The target is a ribosomal protein eL8/eL30/eS12/Gadd45 domain-containing protein from a Candidatus Woesearchaeota archaeon.

Target sequence: MKELKSLIEKGQVTVGTDLTLKNLRLGKIEKVLITKNCPADVREEILRFSDEVKIEQIDKTNIELGTICKKPYAISIIGYLKEK

Starting antibody Fv, with each chain numbered sequentially: VH: EVQLQESGPSLVKPSQTLSLTCSVTGDSSTSRSSSWIRKFPGNKLEYMGYIIVFGITNYHPSLKSRISITRDTSKNQYYLQLNSVTTEDTATYYCARNNGIYWGQGTSVTVSS VL: DIVLTQSPATLSVTPGDSVSLSCRASQSVIRGLHWYQQKSHESPRLLIKYATRSVSGIPSRFSGSGSGTDFTLSINSVETEDFGMYFCQQDLIPPYTFGGGTKLEIK

This is the structural model for those sequences.
Amino acid sequence: MKELKSLIEKGQVTVGTDLTLKNLRLGKIEKVLITKNCPADVREEILRFSDEVKIEQIDKTNIELGTICKKPYAISIIGYLKEK
Amino acid sequence: EVQLQESGPSLVKPSQTLSLTCSVTGDSSTSRSSSWIRKFPGNKLEYMGYIIVFGITNYHPSLKSRISITRDTSKNQYYLQLNSVTTEDTATYYCARNNGIYWGQGTSVTVSS
Amino acid sequence: DIVLTQSPATLSVTPGDSVSLSCRASQSVIRGLHWYQQKSHESPRLLIKYATRSVSGIPSRFSGSGSGTDFTLSINSVETEDFGMYFCQQDLIPPYTFGGGTKLEIK
């Protein structure tokens, strides 16, 4: 989690479902983290990219991840951007 | 086509450090990720860990105190170091990429006095 | 750690038989379960990804099913080239783990 917090501060991750899916469609994501309570429909959408990206579940709820990301709402998904 | 080749010593003495190299050729992708897997005598496989974007690593917890996975992107090489080896580390070591699509041929390492 | 239990440990069949190999996870991995073949003196070869998805270049006689904790690899009409070890592997929840394997051998 220390490593994730540093990447968020550096703008090296996408936070939230919409932004992560947008960057997935652009081919800019290397890895996706999903929360253990990620909604099934969101999870299924992410799994469509499994040929191209690593998908991993973290041991956090979407409320907990929202707190880590300093958001007043739940965050189910983080995307790690590819290096340029 | 993408090709992976492991290299390193075939015999290492107990308490020494095992160092292996994975050389990658034919890969035009911008991905800088790779993983290391080993197969013990008796056909048991262990996922040792991986390295991905920004140098982020994830190691098997049983190895975390002894393992290091690094890379040299200018040489397109990935490295495994395993410190303080014992005979229990005798195995065939593989590097792999693209979520298990590409594998090296493997390199057999024996840890023995 | 998620334990993947494969059964049977050894399966003896005649070419032409259809077979099913089982993999059970100690907790749900959703569909983050993959199947590998490893023949003698070869590296592992990915057969099925994400429980059910085909892999380019893999014969259509290989198929996968299941989700959650119970997974099956099916081989329709085993060919002589299919004998060897079969492993399931999960990569959803670290540490990533492999099953103990099923040996498919000629009867």

All structures and binding effects described here are predicted by computation, not measured in a laboratory.

The first design makes the substitution heavy-chain I52→L in CDR-H2, where isoleucine rests against target K31. Predicted affinity for the target improves, and the variant becomes the current lead. Leucine reaches target E30 and K54 as well as K31, while the backbone hydrogen bond from heavy-chain F54 moves from target E83 to E30. Branching farther from the backbone probably lets leucine fit better against the hydrocarbon stems of these charged residues.

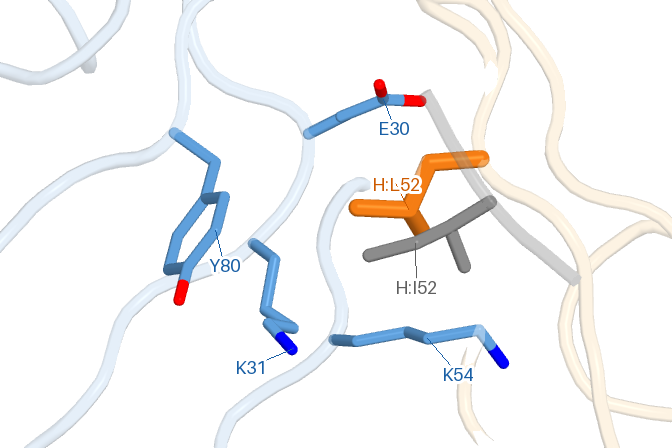
Heavy-chain I52→L beside target E30, K31 and K54, with the old side chain gray, the new one orange and target residues blue. Dashes in these pictures mark polar contacts in a single prediction; the text counts only contacts that most of the models share.

Heavy-chain Y50→D replaces a CDR-H2 tyrosine that hydrogen-bonds to target K31 and E56 and lies against K54. By the model's reckoning, this variant is a weaker binder than the current lead. Aspartate only grazes target K54, and the tyrosine's hydrogen bonds disappear. An acid might seem suited to the nearby lysines, but this one is probably too short to pair with them.

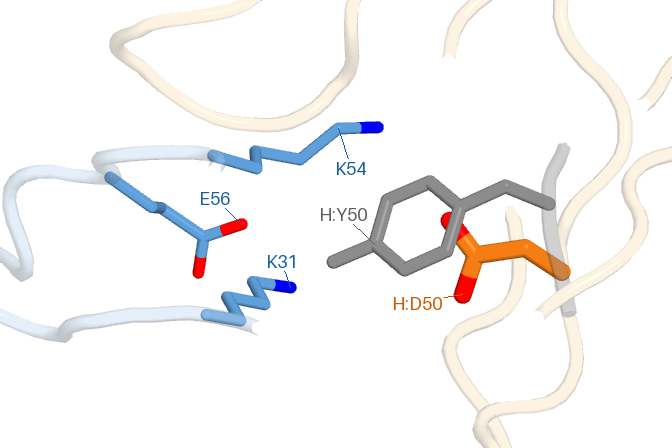
Heavy-chain Y50→D with target K31, K54 and E56.

Light-chain L92→K alters a CDR-L3 residue that packs against target E56 and Q57 and forms a backbone-to-backbone hydrogen bond with Q57. The prediction is that it greatly weakens binding. The model cannot place the variant reliably, so its contacts offer no explanation. Possibly leucine's compact, nonpolar shape supports the backbone pairing in a way that flexible, charged lysine cannot.

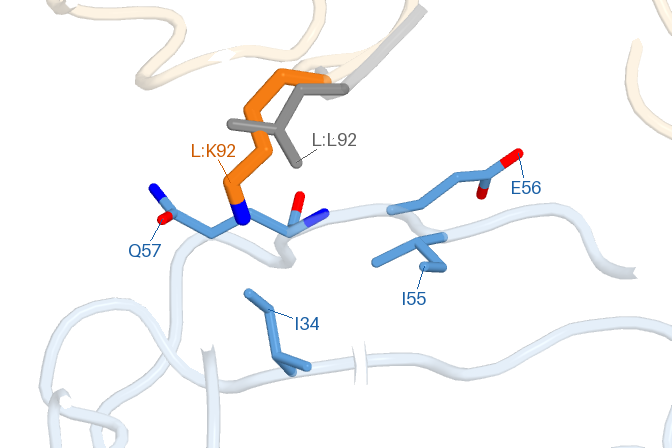
Light-chain L92→K, laid onto the earlier design's pose, near target I55, E56 and Q57.

The next design combines heavy-chain L52→Y/I56→K with light-chain R31→G. The leucine contacts target E30, K31 and K54, the isoleucine covers target L7 and Y80, and the CDR-L1 arginine forms a salt bridge with target E44. This variant is predicted to bind worse. Tyrosine lies against target K31 and Y80, lysine turns to E3, and glycine makes no lasting contact. Losing the hydrophobic packing, the salt bridge or the CDR-H2 backbone bonds to target E30 could each contribute.

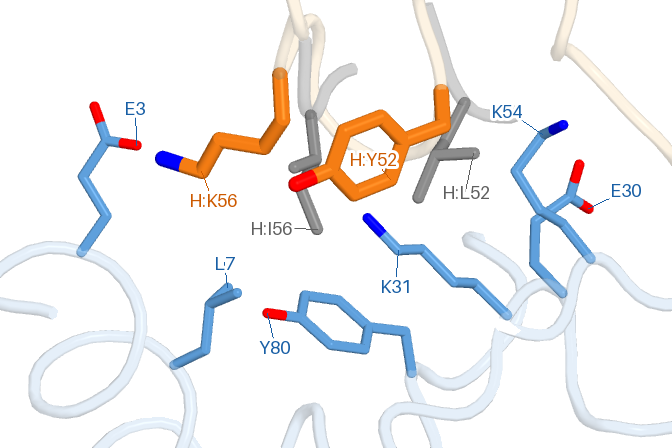
Heavy-chain L52→Y/I56→K with target E3, L7, E30, K31, K54 and Y80.

Heavy-chain V53→K comes with light-chain L92→Y/I93→D. The valine's backbone hydrogen-bonds to target E30, the leucine lies along target E56 and Q57, and the isoleucine just brushes Q57. Computed affinity after these substitutions is sharply reduced. No dependable pose emerges, and the cause cannot be isolated, although a second large loss on replacing light-chain L92 suggests that this position is sensitive.

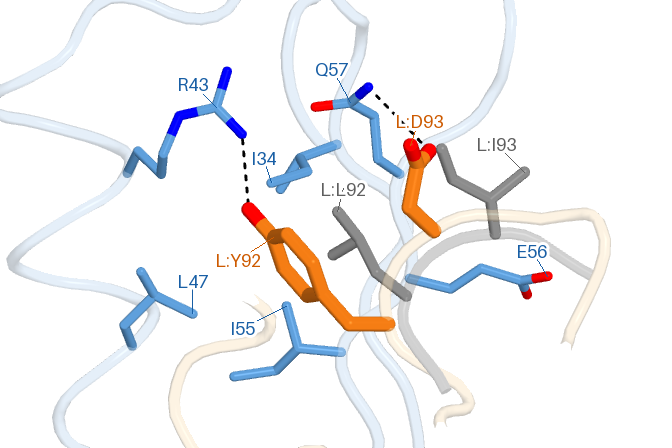
Light-chain L92→Y/I93→D near target I55, E56 and Q57.

Heavy-chain F54→R changes a CDR-H2 residue whose ring lies against target Q12, K82, E83 and K84, and whose backbone bonds to E30. The model rates the variant a stronger binder, making it the current lead. Arginine keeps the bond to target E30 and the packing on Q12 and E83, and adds a hydrogen bond to the backbone of L81. This polar loop seems to suit a long side chain that can both pack and donate hydrogen bonds.

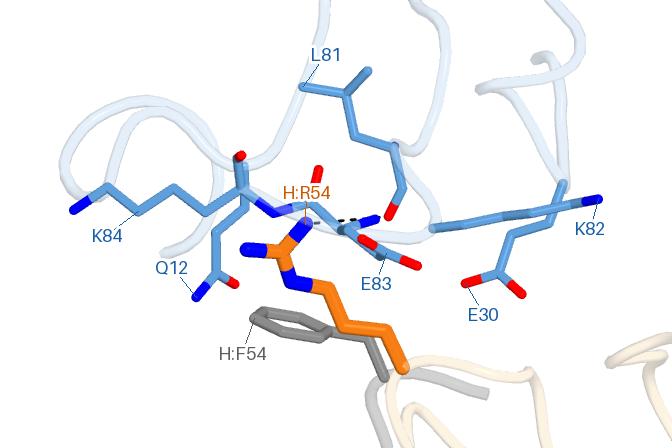
Heavy-chain F54→R with target Q12, E30 and L81 through K84.

Heavy-chain V53→S replaces the valine that holds target E30 through its backbone. The expectation is that binding stays about the same, so valine is retained. Serine preserves that bond and adds hydrogen bonds to target E30 and the backbone of E83, but heavy-chain R54 loses its own bond to E30. The gains and the loss may cancel, particularly as new polar contacts must displace water.

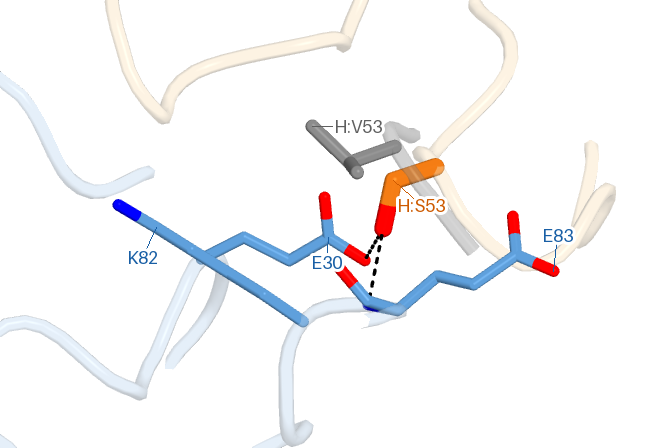
Heavy-chain V53→S with target E30, K82 and E83.

Heavy-chain R54→Y is joined by light-chain Y50→K/L92→P. The arginine bonds to target E30 and L81, the CDR-L2 tyrosine covers target L47 and S50, and the leucine packs on target E56 and Q57. The variant probably binds far worse, according to the model. The new tyrosine packs along target Q12 and L81 through E83 without arginine's hydrogen bonds, and lysine touches only S50. Proline keeps the backbone bond to target Q57 but not the packing. The penalty may be shared among these losses.

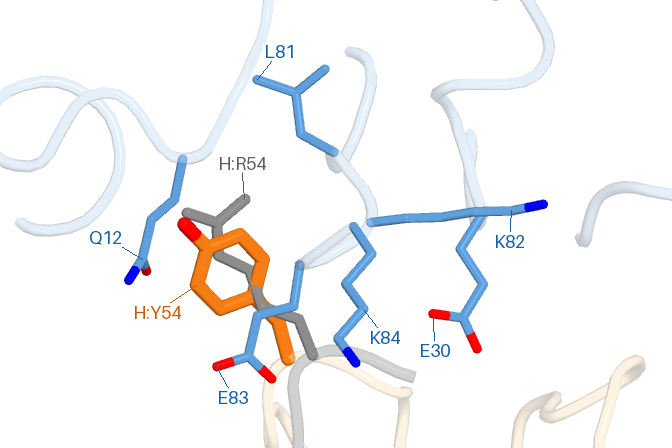
Heavy-chain R54→Y with target Q12, E30 and L81 through K84.

Heavy-chain L52→T accompanies light-chain R31→S/Y50→K. The original residues contact, respectively, target E30, K31 and K54; E44; and L47 and S50. Predicted affinity is reduced. Threonine hydrogen-bonds to target E30 but no longer reaches K31 or K54, serine gives up the salt bridge, and lysine again touches only S50. The new hydrogen bond apparently cannot make up for the combined losses.

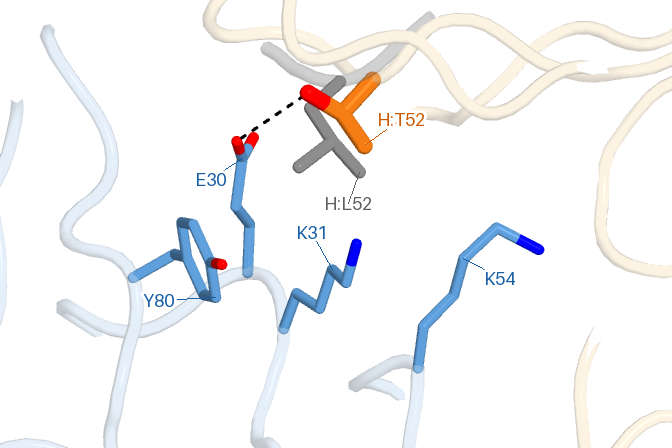
Heavy-chain L52→T with target E30, K31, K54 and Y80.

Heavy-chain I56→L exchanges the CDR-H2 residue that covers target L7 and Y80 for its isomer. By the model's reckoning, the variant is about as good a binder as the current lead, which keeps isoleucine. Leucine covers the same residues, suggesting that this hydrophobic patch accepts either branching pattern.

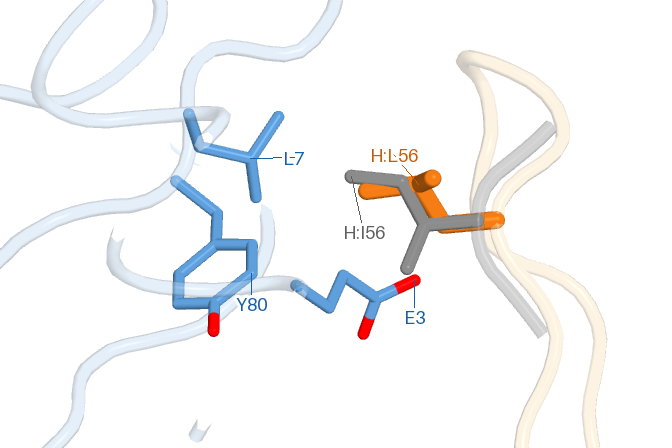
Heavy-chain I56→L with target E3, L7 and Y80.

Heavy-chain S33→N/V53→I is combined with light-chain Y96→W. The CDR-H1 serine scarcely meets target K54, the valine's backbone bonds to target E30, and the CDR-L3 tyrosine packs against and hydrogen-bonds to target E56. The prediction is that binding weakens greatly. Yet asparagine now packs on target K54, isoleucine adds packing on E30 and K82, and tryptophan retains the interactions with E56. Heavy-chain R32 comes close to the like-charged target K82, which may be unfavorable, but the contacts otherwise leave so large a loss unexplained.

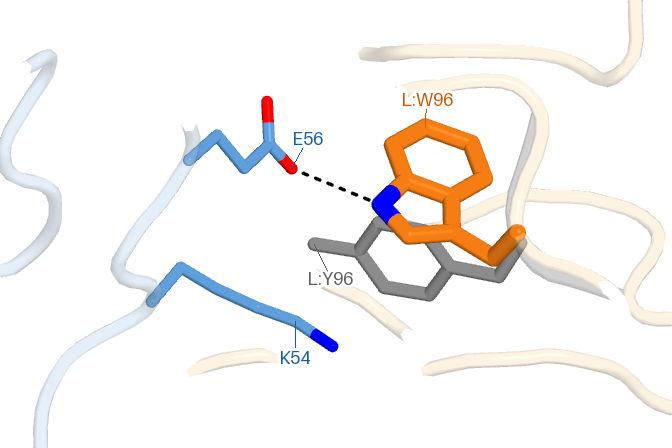
Light-chain Y96→W with target K54 and E56.

Heavy-chain N99→R is paired with light-chain Y50→R/P94→T. The CDR-H3 asparagine hydrogen-bonds to target K54 and the backbones of target S50 and V53, the tyrosine covers target L47 and S50, and the CDR-L3 proline rests on target E56. This variant is predicted to bind better and becomes the current lead. Heavy-chain R99 packs on target D51 and E52 and bonds to the backbone of D51. Light-chain R50 packs on and hydrogen-bonds to target S50, while threonine only skims E56. Added positive charge may suit this acidic helix end, though the design does not separate the contributions.

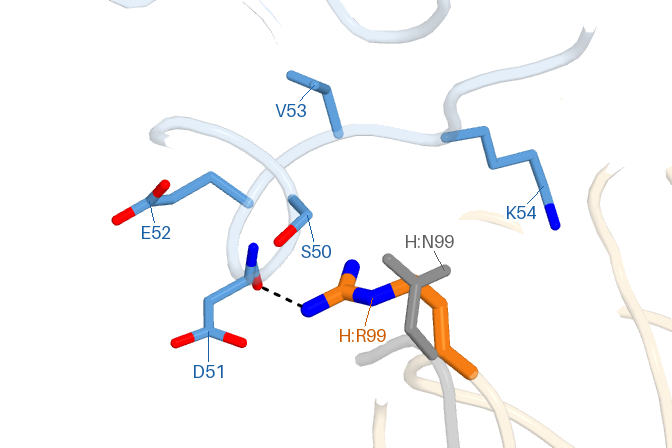
Heavy-chain N99→R with target S50 through K54.

Heavy-chain R54→F/R99→Q and light-chain R50→Y remove arginines that hydrogen-bond to target E30 and L81, to D51, and to S50, respectively. Modelled affinity after these substitutions is reduced. Phenylalanine packs broadly on target Q12 and L81 through K84 without those bonds, glutamine bonds to the backbone of S50, and tyrosine merely packs on S50. The result agrees with the earlier preference for arginine at heavy-chain 54, but the other substitutions may also matter.

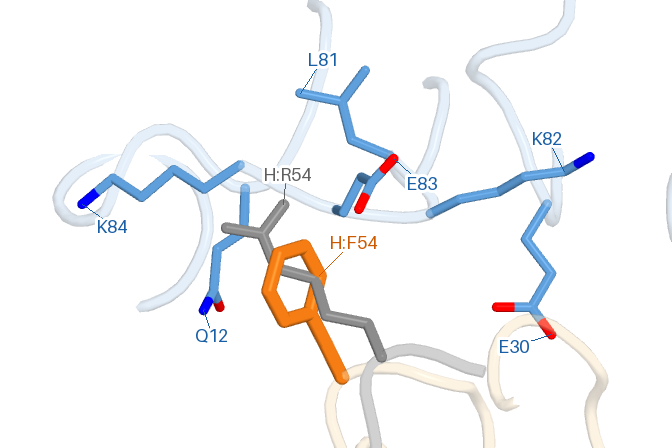
Heavy-chain R54→F with target Q12, E30 and L81 through K84.

Heavy-chain L52→A/R99→N is combined with light-chain R50→Y. The leucine spans target E30, K31 and K54, while the arginines engage target D51 and E52, and S50, respectively. The model makes this variant a much weaker binder and finds no trustworthy pose for it. Both reversions restore residues present in earlier leads, which casts suspicion on alanine, perhaps too small to replace leucine's packing.

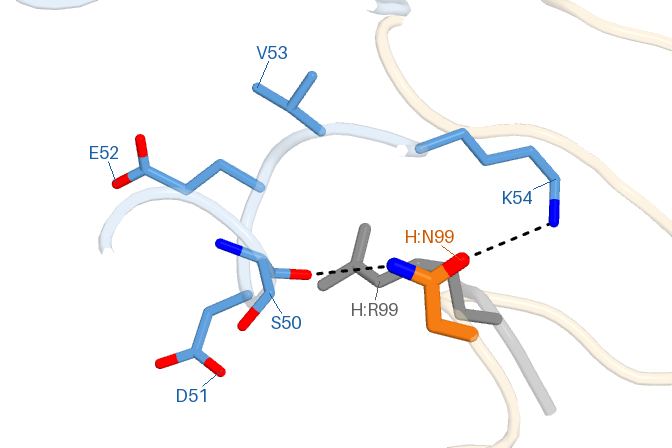
Heavy-chain R99→N with target S50 through K54.

Heavy-chain R99→N alone removes the arginine lying against target D51 and E52. Binding is expected to remain about the same, and the current lead stands. Asparagine makes only glancing contact with target S50, D51, V53 and K54, while heavy-chain R32 gains a salt bridge to target E52. That bridge may compensate, or the earlier gain may have come mainly from light-chain Y50→R/P94→T.

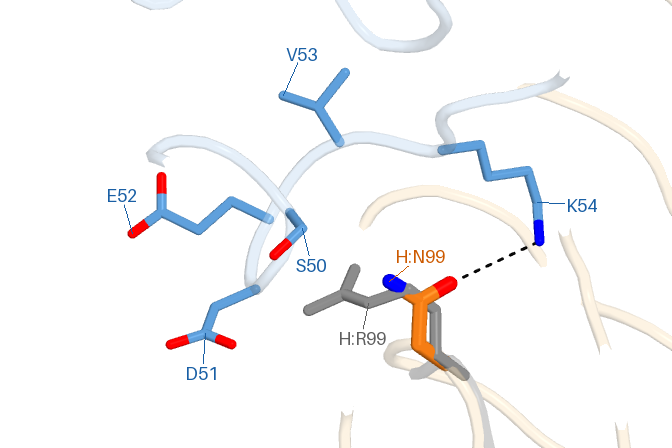
Heavy-chain R99→N, as a single substitution, with target S50 through K54.

The best design carries heavy-chain I52→L/F54→R/N99→R and light-chain Y50→R/P94→T. It is predicted to bind far better than the starting antibody, with a confidently modelled interface.

Final sequence: VH: EVQLQESGPSLVKPSQTLSLTCSVTGDSSTSRSSSWIRKFPGNKLEYMGYILVRGITNYHPSLKSRISITRDTSKNQYYLQLNSVTTEDTATYYCARNRGIYWGQGTSVTVSS VL: DIVLTQSPATLSVTPGDSVSLSCRASQSVIRGLHWYQQKSHESPRLLIKRATRSVSGIPSRFSGSGSGTDFTLSINSVETEDFGMYFCQQDLITPYTFGGGTKLEIK

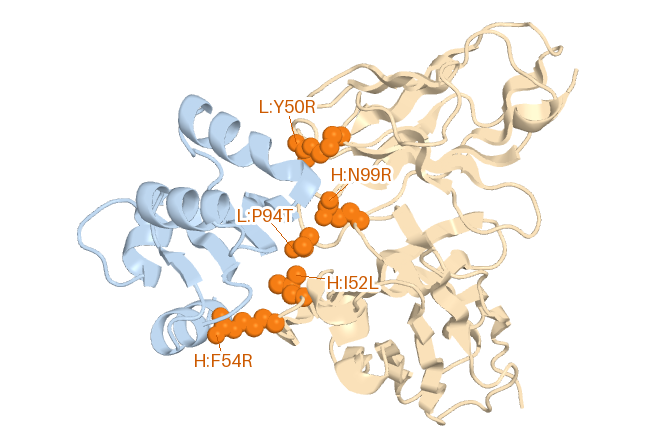
The final complex, with the target pale blue, the antibody pale orange and side chains that differ from the start as orange spheres.

Against this target, the predictions favor a CDR-H2 that combines packing with hydrogen bonds. Heavy-chain 50 is best kept as tyrosine, reaching target K31 and E56, and 52 as leucine, lying across target E30, K31 and K54. Heavy-chain 54 favors arginine, bonded to the backbone of target L81, and 56 takes isoleucine or leucine against target L7 and Y80. Heavy-chain 53 accepts valine or serine, and 99 arginine or asparagine.

In the light chain, the predictions favor keeping L92 against target E56 and Q57, with Y96 bonded to E56. Basic residues face the target's acidic helix: light-chain R31 pairs with target E44, and light-chain K49 and R53 with target D51. Light-chain R50, bonded to target S50, is favored together with light-chain T94, though neither is tested alone. The clearest substitutions to avoid are aspartate at heavy-chain 50 and lysine at light-chain 92. Combinations that replace heavy-chain L52, light-chain R31 or light-chain L92 are also consistently predicted to bind worse, and extra contacts alone do not ensure a computed gain.